# Side-chain swaps in a minibinder against an excisionase-family protein

The target is an excisionase-family DNA binding domain protein from Paraburkholderia.

Target sequence: MTLQADRPQSVKLHRIKNAALLLGVSKPTIYRLVRAGELTLVKLGRRASAITDDSLCAFIASHTQIVGEGSSTGS

Starting binder: PSVDEVIHVMDKMEYYRARIKRRNTLALKRRFRRNFLLFERMMSEIAADPGNVPAAGYYDEEDREDWREIFLRIMSQ

Modelled complex:
């Protein structure tokens, strides 16, 4: 058994429909966020695209305000 | 088609779909159909030559099929 066999780097991908559902937004909003560079789109093939989980989580974190912990950025 | 054109047409489809959910009228169905036909034309162009189209990354067969199902349901109402 190789040390690198079939163990992805925790790369989790969300198809466009699922990404939209997770964020509670429309599909064109997902594409708009990709165009703005706020989400990362990858091609799974010529007919399939997905959003990386890392970019999705980063987007959510940057748009979440946590009361009681104090926003560290202030804005 | 450009990235902006694809996004715009999808925005129109979502807008009229939401309007139809509130009140289904022939005028709204015609507007949805117009944008859906344009969307399908763009998707067909991308599928035919994906290497030379700026919006190729925005092609998703599952998404295209989902819009087609939505279209058929709206037109059958």
């Amino acid at each position: 058994m190789t040390l690198q066999a079939d163990r992805p780097q925790s790369v989790k991908l969300h198809r466009i429909k699922n990404a939209a559902l997770l964020l509670g937004v429309s599909k064109p909003t997902i594409y708009r966020l990709v165009r703005a560079g706020e989400l990362t789109l990858v091609k799974l093939g010529r007919r399939a695209s997905a959003i990386t989980d890392d970019s999705l989580c980063a987007f959510i974190a940057s748009h979440t305000q946590i009361v009681g912990e104090g926003s560290s950025t202030g804005s | 088609p450009s990235v902006d054109e694809v996004i715009h047409v999808m925005d129109k489809m979502e807008y009229y779909r939401a309007r139809i959910k509130r009140r289904n009228t022939l005028a709204l169905k015609r507007r949805f159909r117009r944008n859906f036909l344009l969307f399908e034309r763009m998707m067909s162009e991308i599928a035919a030559d994906p290497g030379n189209v700026p919006a190729a990354g925005y092609y998703d067969e599952e998404d295209r099929e989902d819009w087609r199902e939505i279209f058929l349901r709206i037109m059958s109402q």

Every structure and effect on binding described here is computed, not measured.

## Step 1: isoleucine 7 to leucine

Does swapping the binder's isoleucine 7 to leucine make it bind less well?

Prediction: No, about as well. In the first helix, leucine keeps isoleucine's contacts with target Tyr31 and Arg32 but trades Arg35 for Pro28. Either hydrophobic shape seems to fit, and the starting design stays.

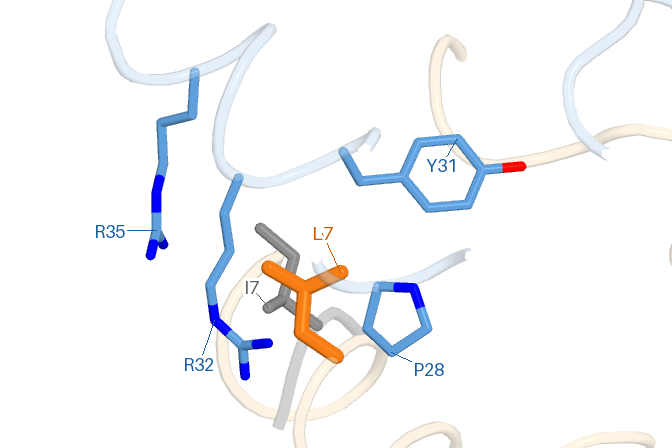
Isoleucine 7 to leucine beside target Pro28, Tyr31, Arg32 and Arg35, with the old side chain gray, the new orange and the target blue. Throughout, dashed lines are the polar contacts of just the one model drawn; the text follows the consensus of the predictions, so the two can differ.

## Step 2: aspartate 66 to isoleucine

Is binding enhanced by swapping aspartate 66 to isoleucine?

Prediction: No, diminished. Aspartate, in the binder's third helix, forms salt bridges with target Lys17 and Lys27. Losing its charge probably costs, though the variant cannot be placed reliably. Aspartate stays.

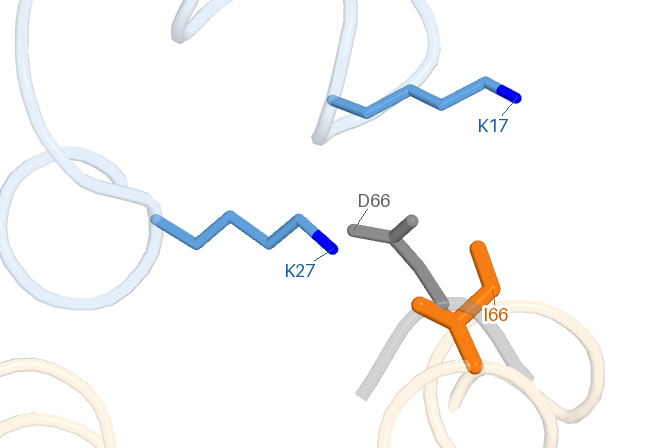
Aspartate 66 to isoleucine, with target Lys17 and Lys27.

## Step 3: aspartate 11 to glutamate, alanine 56 to asparagine, tyrosine 59 to phenylalanine

Do these three swaps together improve binding?

Prediction: Yes, greatly, and this becomes the best design so far. In the first helix, the longer Glu11 keeps the salt bridge to target Arg32 and adds packing against Pro28. In the binder's loop, Asn56 retains a backbone hydrogen bond to target Lys43.

Binder Phe59 lies against target Tyr31, whereas tyrosine touched Arg47 and bonded through its backbone to Lys43 and Ser49. The loop may settle more favorably, but no single swap can take the credit.

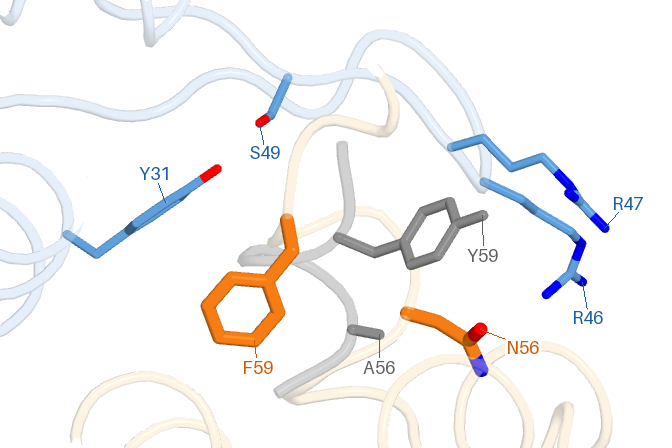
Tyrosine 59 to phenylalanine and alanine 56 to asparagine, with target Tyr31, Arg46, Arg47 and Ser49.

## Step 4: glutamate 14 to serine

True or false: glutamate 14 to serine strengthens binding?

Prediction: False; binding weakens. Glutamate reaches from the first helix to target Ser26, while serine only grazes Pro28. Serine is perhaps too short for this site, and glutamate stays.

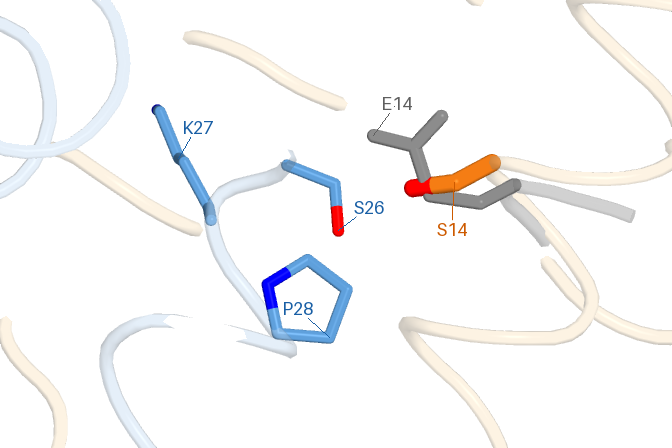
Glutamate 14 to serine, with target Ser26, Lys27 and Pro28.

## Step 5: glycine 57 to leucine

Up, down or flat: binding after glycine 57 to leucine?

Prediction: Down. Leucine rests against target Lys43, but glycine's backbone hydrogen bond with target Arg46 disappears, as does binder Val53's with Lys43. The loop may need glycine's flexibility or small size, and the swap is dropped.

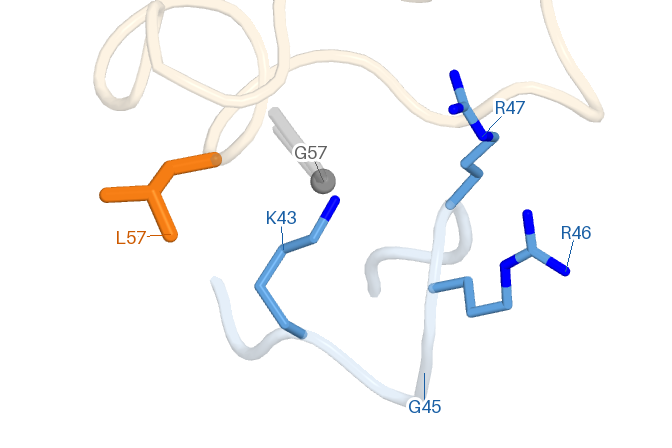
Glycine 57 to leucine, with target Lys43, Gly45, Arg46 and Arg47.

## Step 6: glutamate 62 to methionine

Does glutamate 62 to methionine strengthen or weaken the complex?

Prediction: It strengthens it, and the swap carries forward. This third-helix position trades a salt bridge with target Arg15 for packing against it, while binder Pro54 gains a backbone hydrogen bond to target Lys43. Arginine has a hydrocarbon stem as well as a charge, which may suit a nonpolar neighbor.

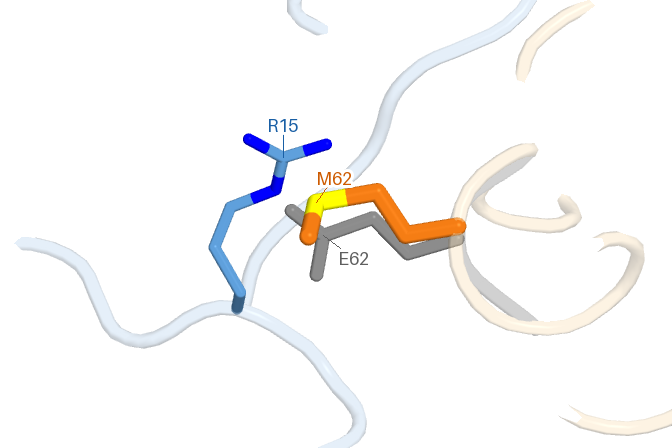
Glutamate 62 to methionine, with target Arg15.

## Step 7: tryptophan 67 to tyrosine

Does the tryptophan 67 to tyrosine variant bind less well than the best design so far?

Prediction: No, it binds better and is kept. Tryptophan has no lasting target contact, whereas tyrosine brushes target Lys27 and Pro28. Binder Met10 and Asp66 also gain packing against that lysine, so the smaller ring may let its neighbors settle closer.

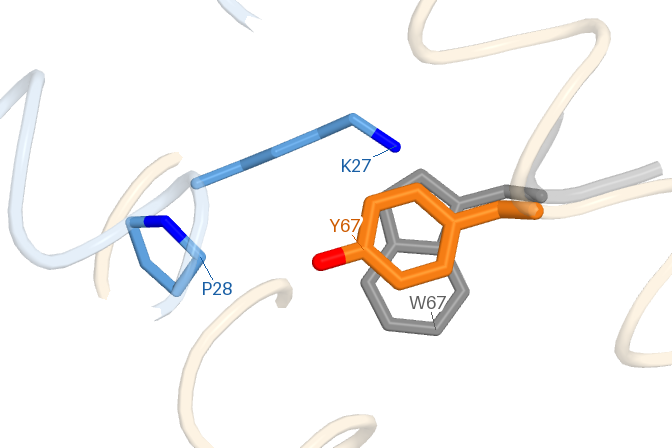
Tryptophan 67 to tyrosine, with target Lys27 and Pro28.

## Step 8: aspartate 4 to asparagine

Is binding enhanced by aspartate 4 to asparagine?

Prediction: No, essentially unaltered. Salt bridges from the first helix to target Arg32 and Arg35 give way to hydrogen bonding and packing with Arg35. The charge seems dispensable, though aspartate stays.

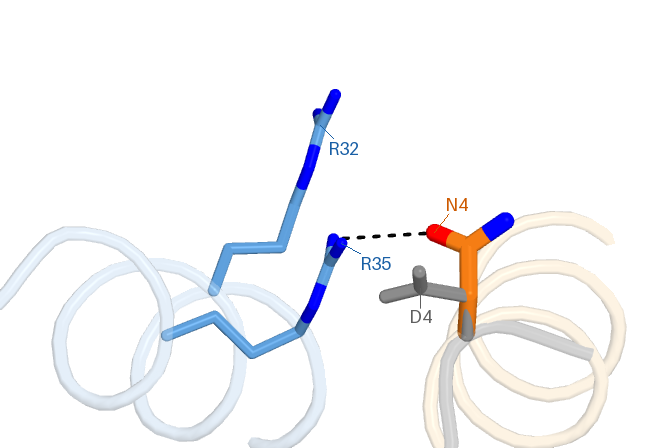
Aspartate 4 to asparagine, with target Arg32 and Arg35.

## Step 9: methionine 62 to isoleucine

Compared with the best design so far, does methionine 62 to isoleucine improve binding?

Prediction: No, binding is on a par. Methionine now only skims target Arg15, and isoleucine sits against it. Either nonpolar residue appears adequate, and methionine remains.

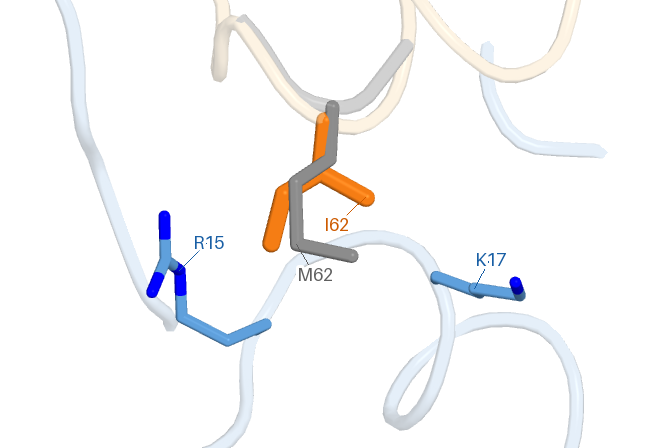
Methionine 62 to isoleucine, with target Arg15 and Lys17.

## Step 10: aspartate 60 to glutamine

True or false: aspartate 60 to glutamine strengthens binding?

Prediction: False; binding gets much weaker. This loop aspartate pairs with target Arg15, touches Ile16 and bonds through its backbone to Tyr31 and Ser49. Glutamine lies instead against target Ala48 and Ser49, and binder Asn56 loses a hydrogen bond to target Arg46. The longer side chain may displace the loop, and it is discarded.

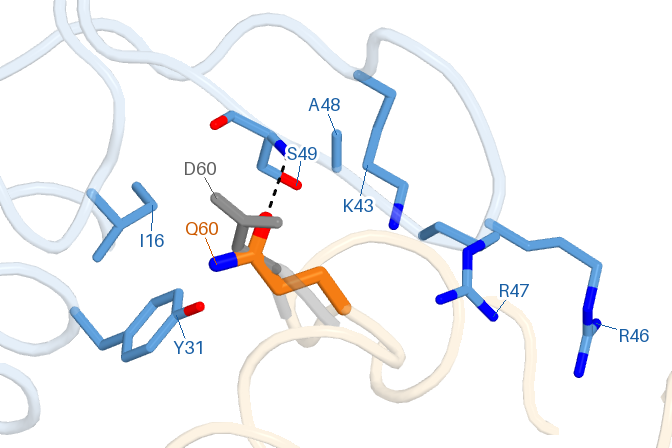
Aspartate 60 to glutamine, with target Ile16, Tyr31, Ala48 and Ser49.

## Step 11: tyrosine 58 to leucine

Up, down or flat: binding after tyrosine 58 to leucine?

Prediction: Flat. Leucine preserves the loop's packing against target Tyr31, Val34 and Arg35, while losing Leu41 and a hydrogen bond to Tyr31's backbone. Hydrophobic bulk may suffice, or new backbone bonds from binder Phe59 may compensate. Tyrosine stays.

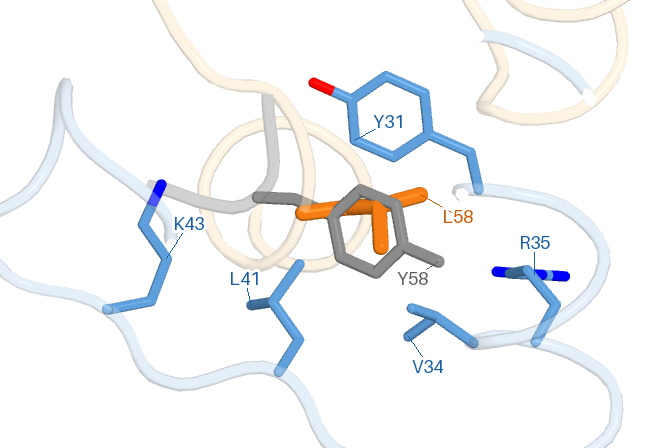
Tyrosine 58 to leucine, with target Tyr31, Val34, Arg35 and Leu41.

## Step 12: glutamate 11 to aspartate, aspartate 49 to proline, aspartate 63 to leucine

Do these swaps strengthen or weaken the complex?

Prediction: They weaken it greatly, and none is kept. Binder Asp11 retains glutamate's contacts, while Pro49 in the loop loses a faint touch on target Arg46. In the third helix, Leu63 still meets target Tyr31 but lacks aspartate's hydrogen bond to it and its contact with Lys27. That polar loss could matter, as could proline's rigidity, but this step cannot separate them.

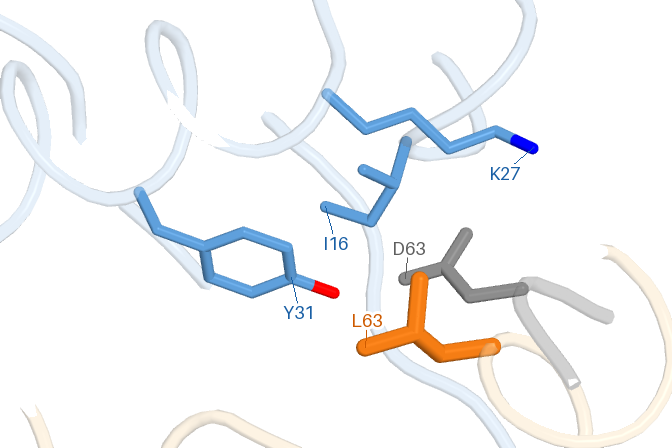
Aspartate 63 to leucine, with target Ile16, Lys27 and Tyr31.

## Step 13: asparagine 56 to glutamine

Does the asparagine 56 to glutamine variant bind less well?

Prediction: No, about as well. The loop keeps its backbone hydrogen bond to target Lys43 and loses the bond to Arg46, which apparently contributes little. Asparagine remains.

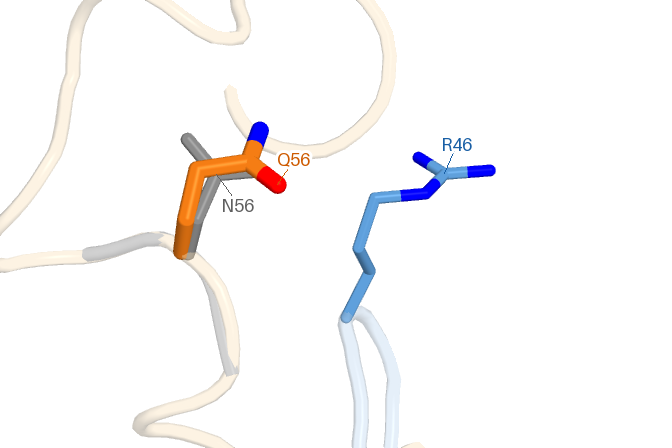
Asparagine 56 to glutamine, with target Arg46.

## Step 14: aspartate 4 to glutamate

Is binding enhanced by aspartate 4 to glutamate?

Prediction: No, essentially unaltered. Both acids form salt bridges with target Arg32 and Arg35, whose flexible side chains presumably accommodate either length. Aspartate stays.

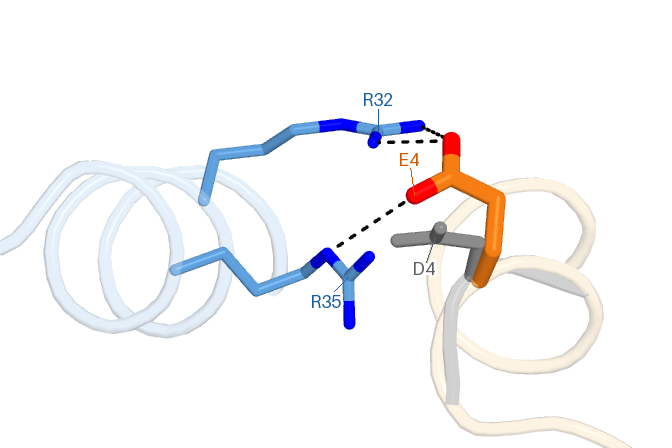
Aspartate 4 to glutamate, with target Arg32 and Arg35.

## Step 15: isoleucine 7 to glutamate, aspartate 63 to glutamine, aspartate 66 to glutamate

Do these swaps improve binding over the best design so far?

Prediction: No, binding declines sharply, and all are dropped. Beforehand, binder Ile7 covers target Pro28, Tyr31, Arg32 and Arg35, while the two aspartates between them engage target Lys17, Lys27 and Tyr31. Burying a charge at position 7 could be costly, as could lengthening the other two side chains. With no trustworthy placement of the variant, the cause remains open.

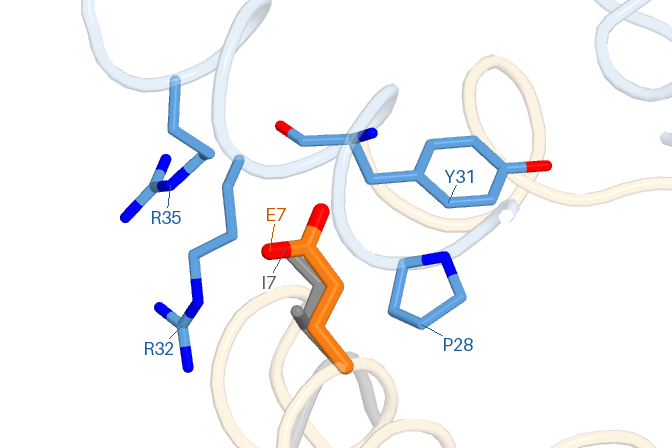
Isoleucine 7 to glutamate, overlaid on the earlier design's pose, with target Pro28, Tyr31, Arg32 and Arg35.

## Step 16: glutamate 11 to methionine, aspartate 60 to serine, glutamate 61 to asparagine

True or false: these swaps strengthen binding?

Prediction: False; binding weakens. Binder Met11 touches target Pro28, Thr29 and Arg32 but forfeits the salt bridge. Binder Ser60 leaves target Arg15 and Ile16 for Arg47 and Ala48, while Asn61, starting the third helix, shifts its backbone bond from target Arg47 to Arg46. Any of these might contribute, and none is kept.

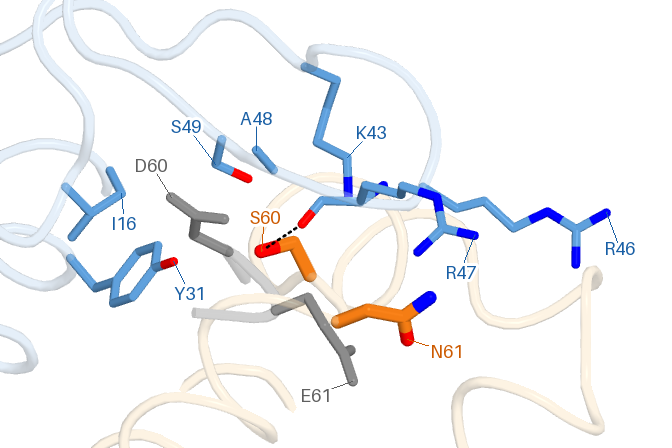
Aspartate 60 to serine and glutamate 61 to asparagine, with target Ile16, Arg46, Arg47 and Ala48.

## Step 17: aspartate 60 to alanine

Up, down or flat: binding after aspartate 60 to alanine?

Prediction: Flat, so aspartate stays. Alanine gives up aspartate's contacts, including the salt bridge to target Arg15, and touches Ala48. Binder Phe59, Glu61 and Met62 gain backbone hydrogen bonds as others in the loop vanish. Lost charge alone therefore seems unlikely to explain glutamine's result in step 10; size is a likelier cause.

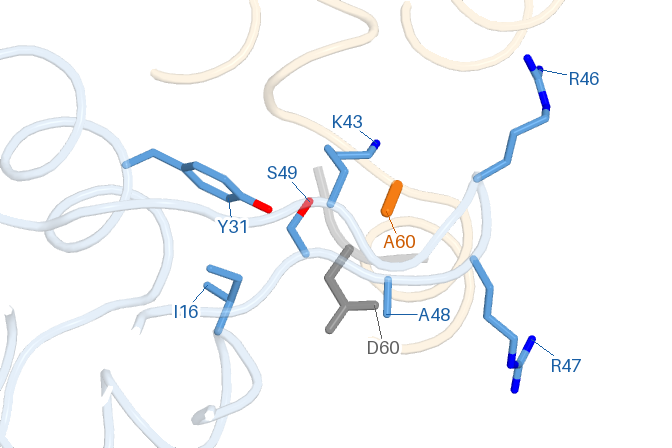
Aspartate 60 to alanine, with target Ile16, Lys43, Arg46, Arg47 and Ala48.

## The final design and what the target wants

The best design overall comes from step 7 and is predicted to bind far better than the start. It carries the new Glu11, Asn56, Phe59, Met62 and Tyr67.

Final binder: PSVDEVIHVMEKMEYYRARIKRRNTLALKRRFRRNFLLFERMMSEIAADPGNVPANGYFDEMDREDYREIFLRIMSQ

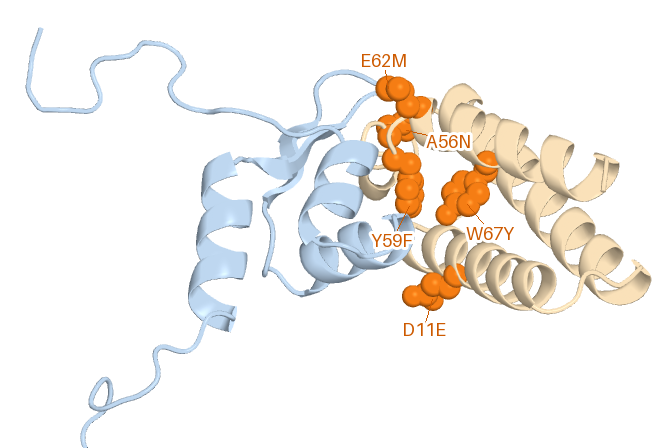
The final complex, with the target pale blue, the binder pale orange and side chains that differ from the start as orange spheres.

The predictions favor hydrophobic cover over the target helix from Pro28 to Arg35, supplied by binder Ile7, Met10, Tyr58 and Phe59, with leucine tolerated at 7 or 58. Acids border this patch: binder Glu11 meets target Arg32, binder Asp63 meets target Tyr31, and binder Asp66 meets target Lys17 and Lys27.

Elsewhere on the binder, they favor glutamate over serine at 14, glycine at 57, a nonpolar residue at 62 and tyrosine over tryptophan at 67. Positions 4 and 56 accept the polar alternatives tried, and 60 accepts aspartate or alanine. The predictions argue against adding bulk at 57 or 60, and against replacing the acid at 66 with a hydrophobic side chain.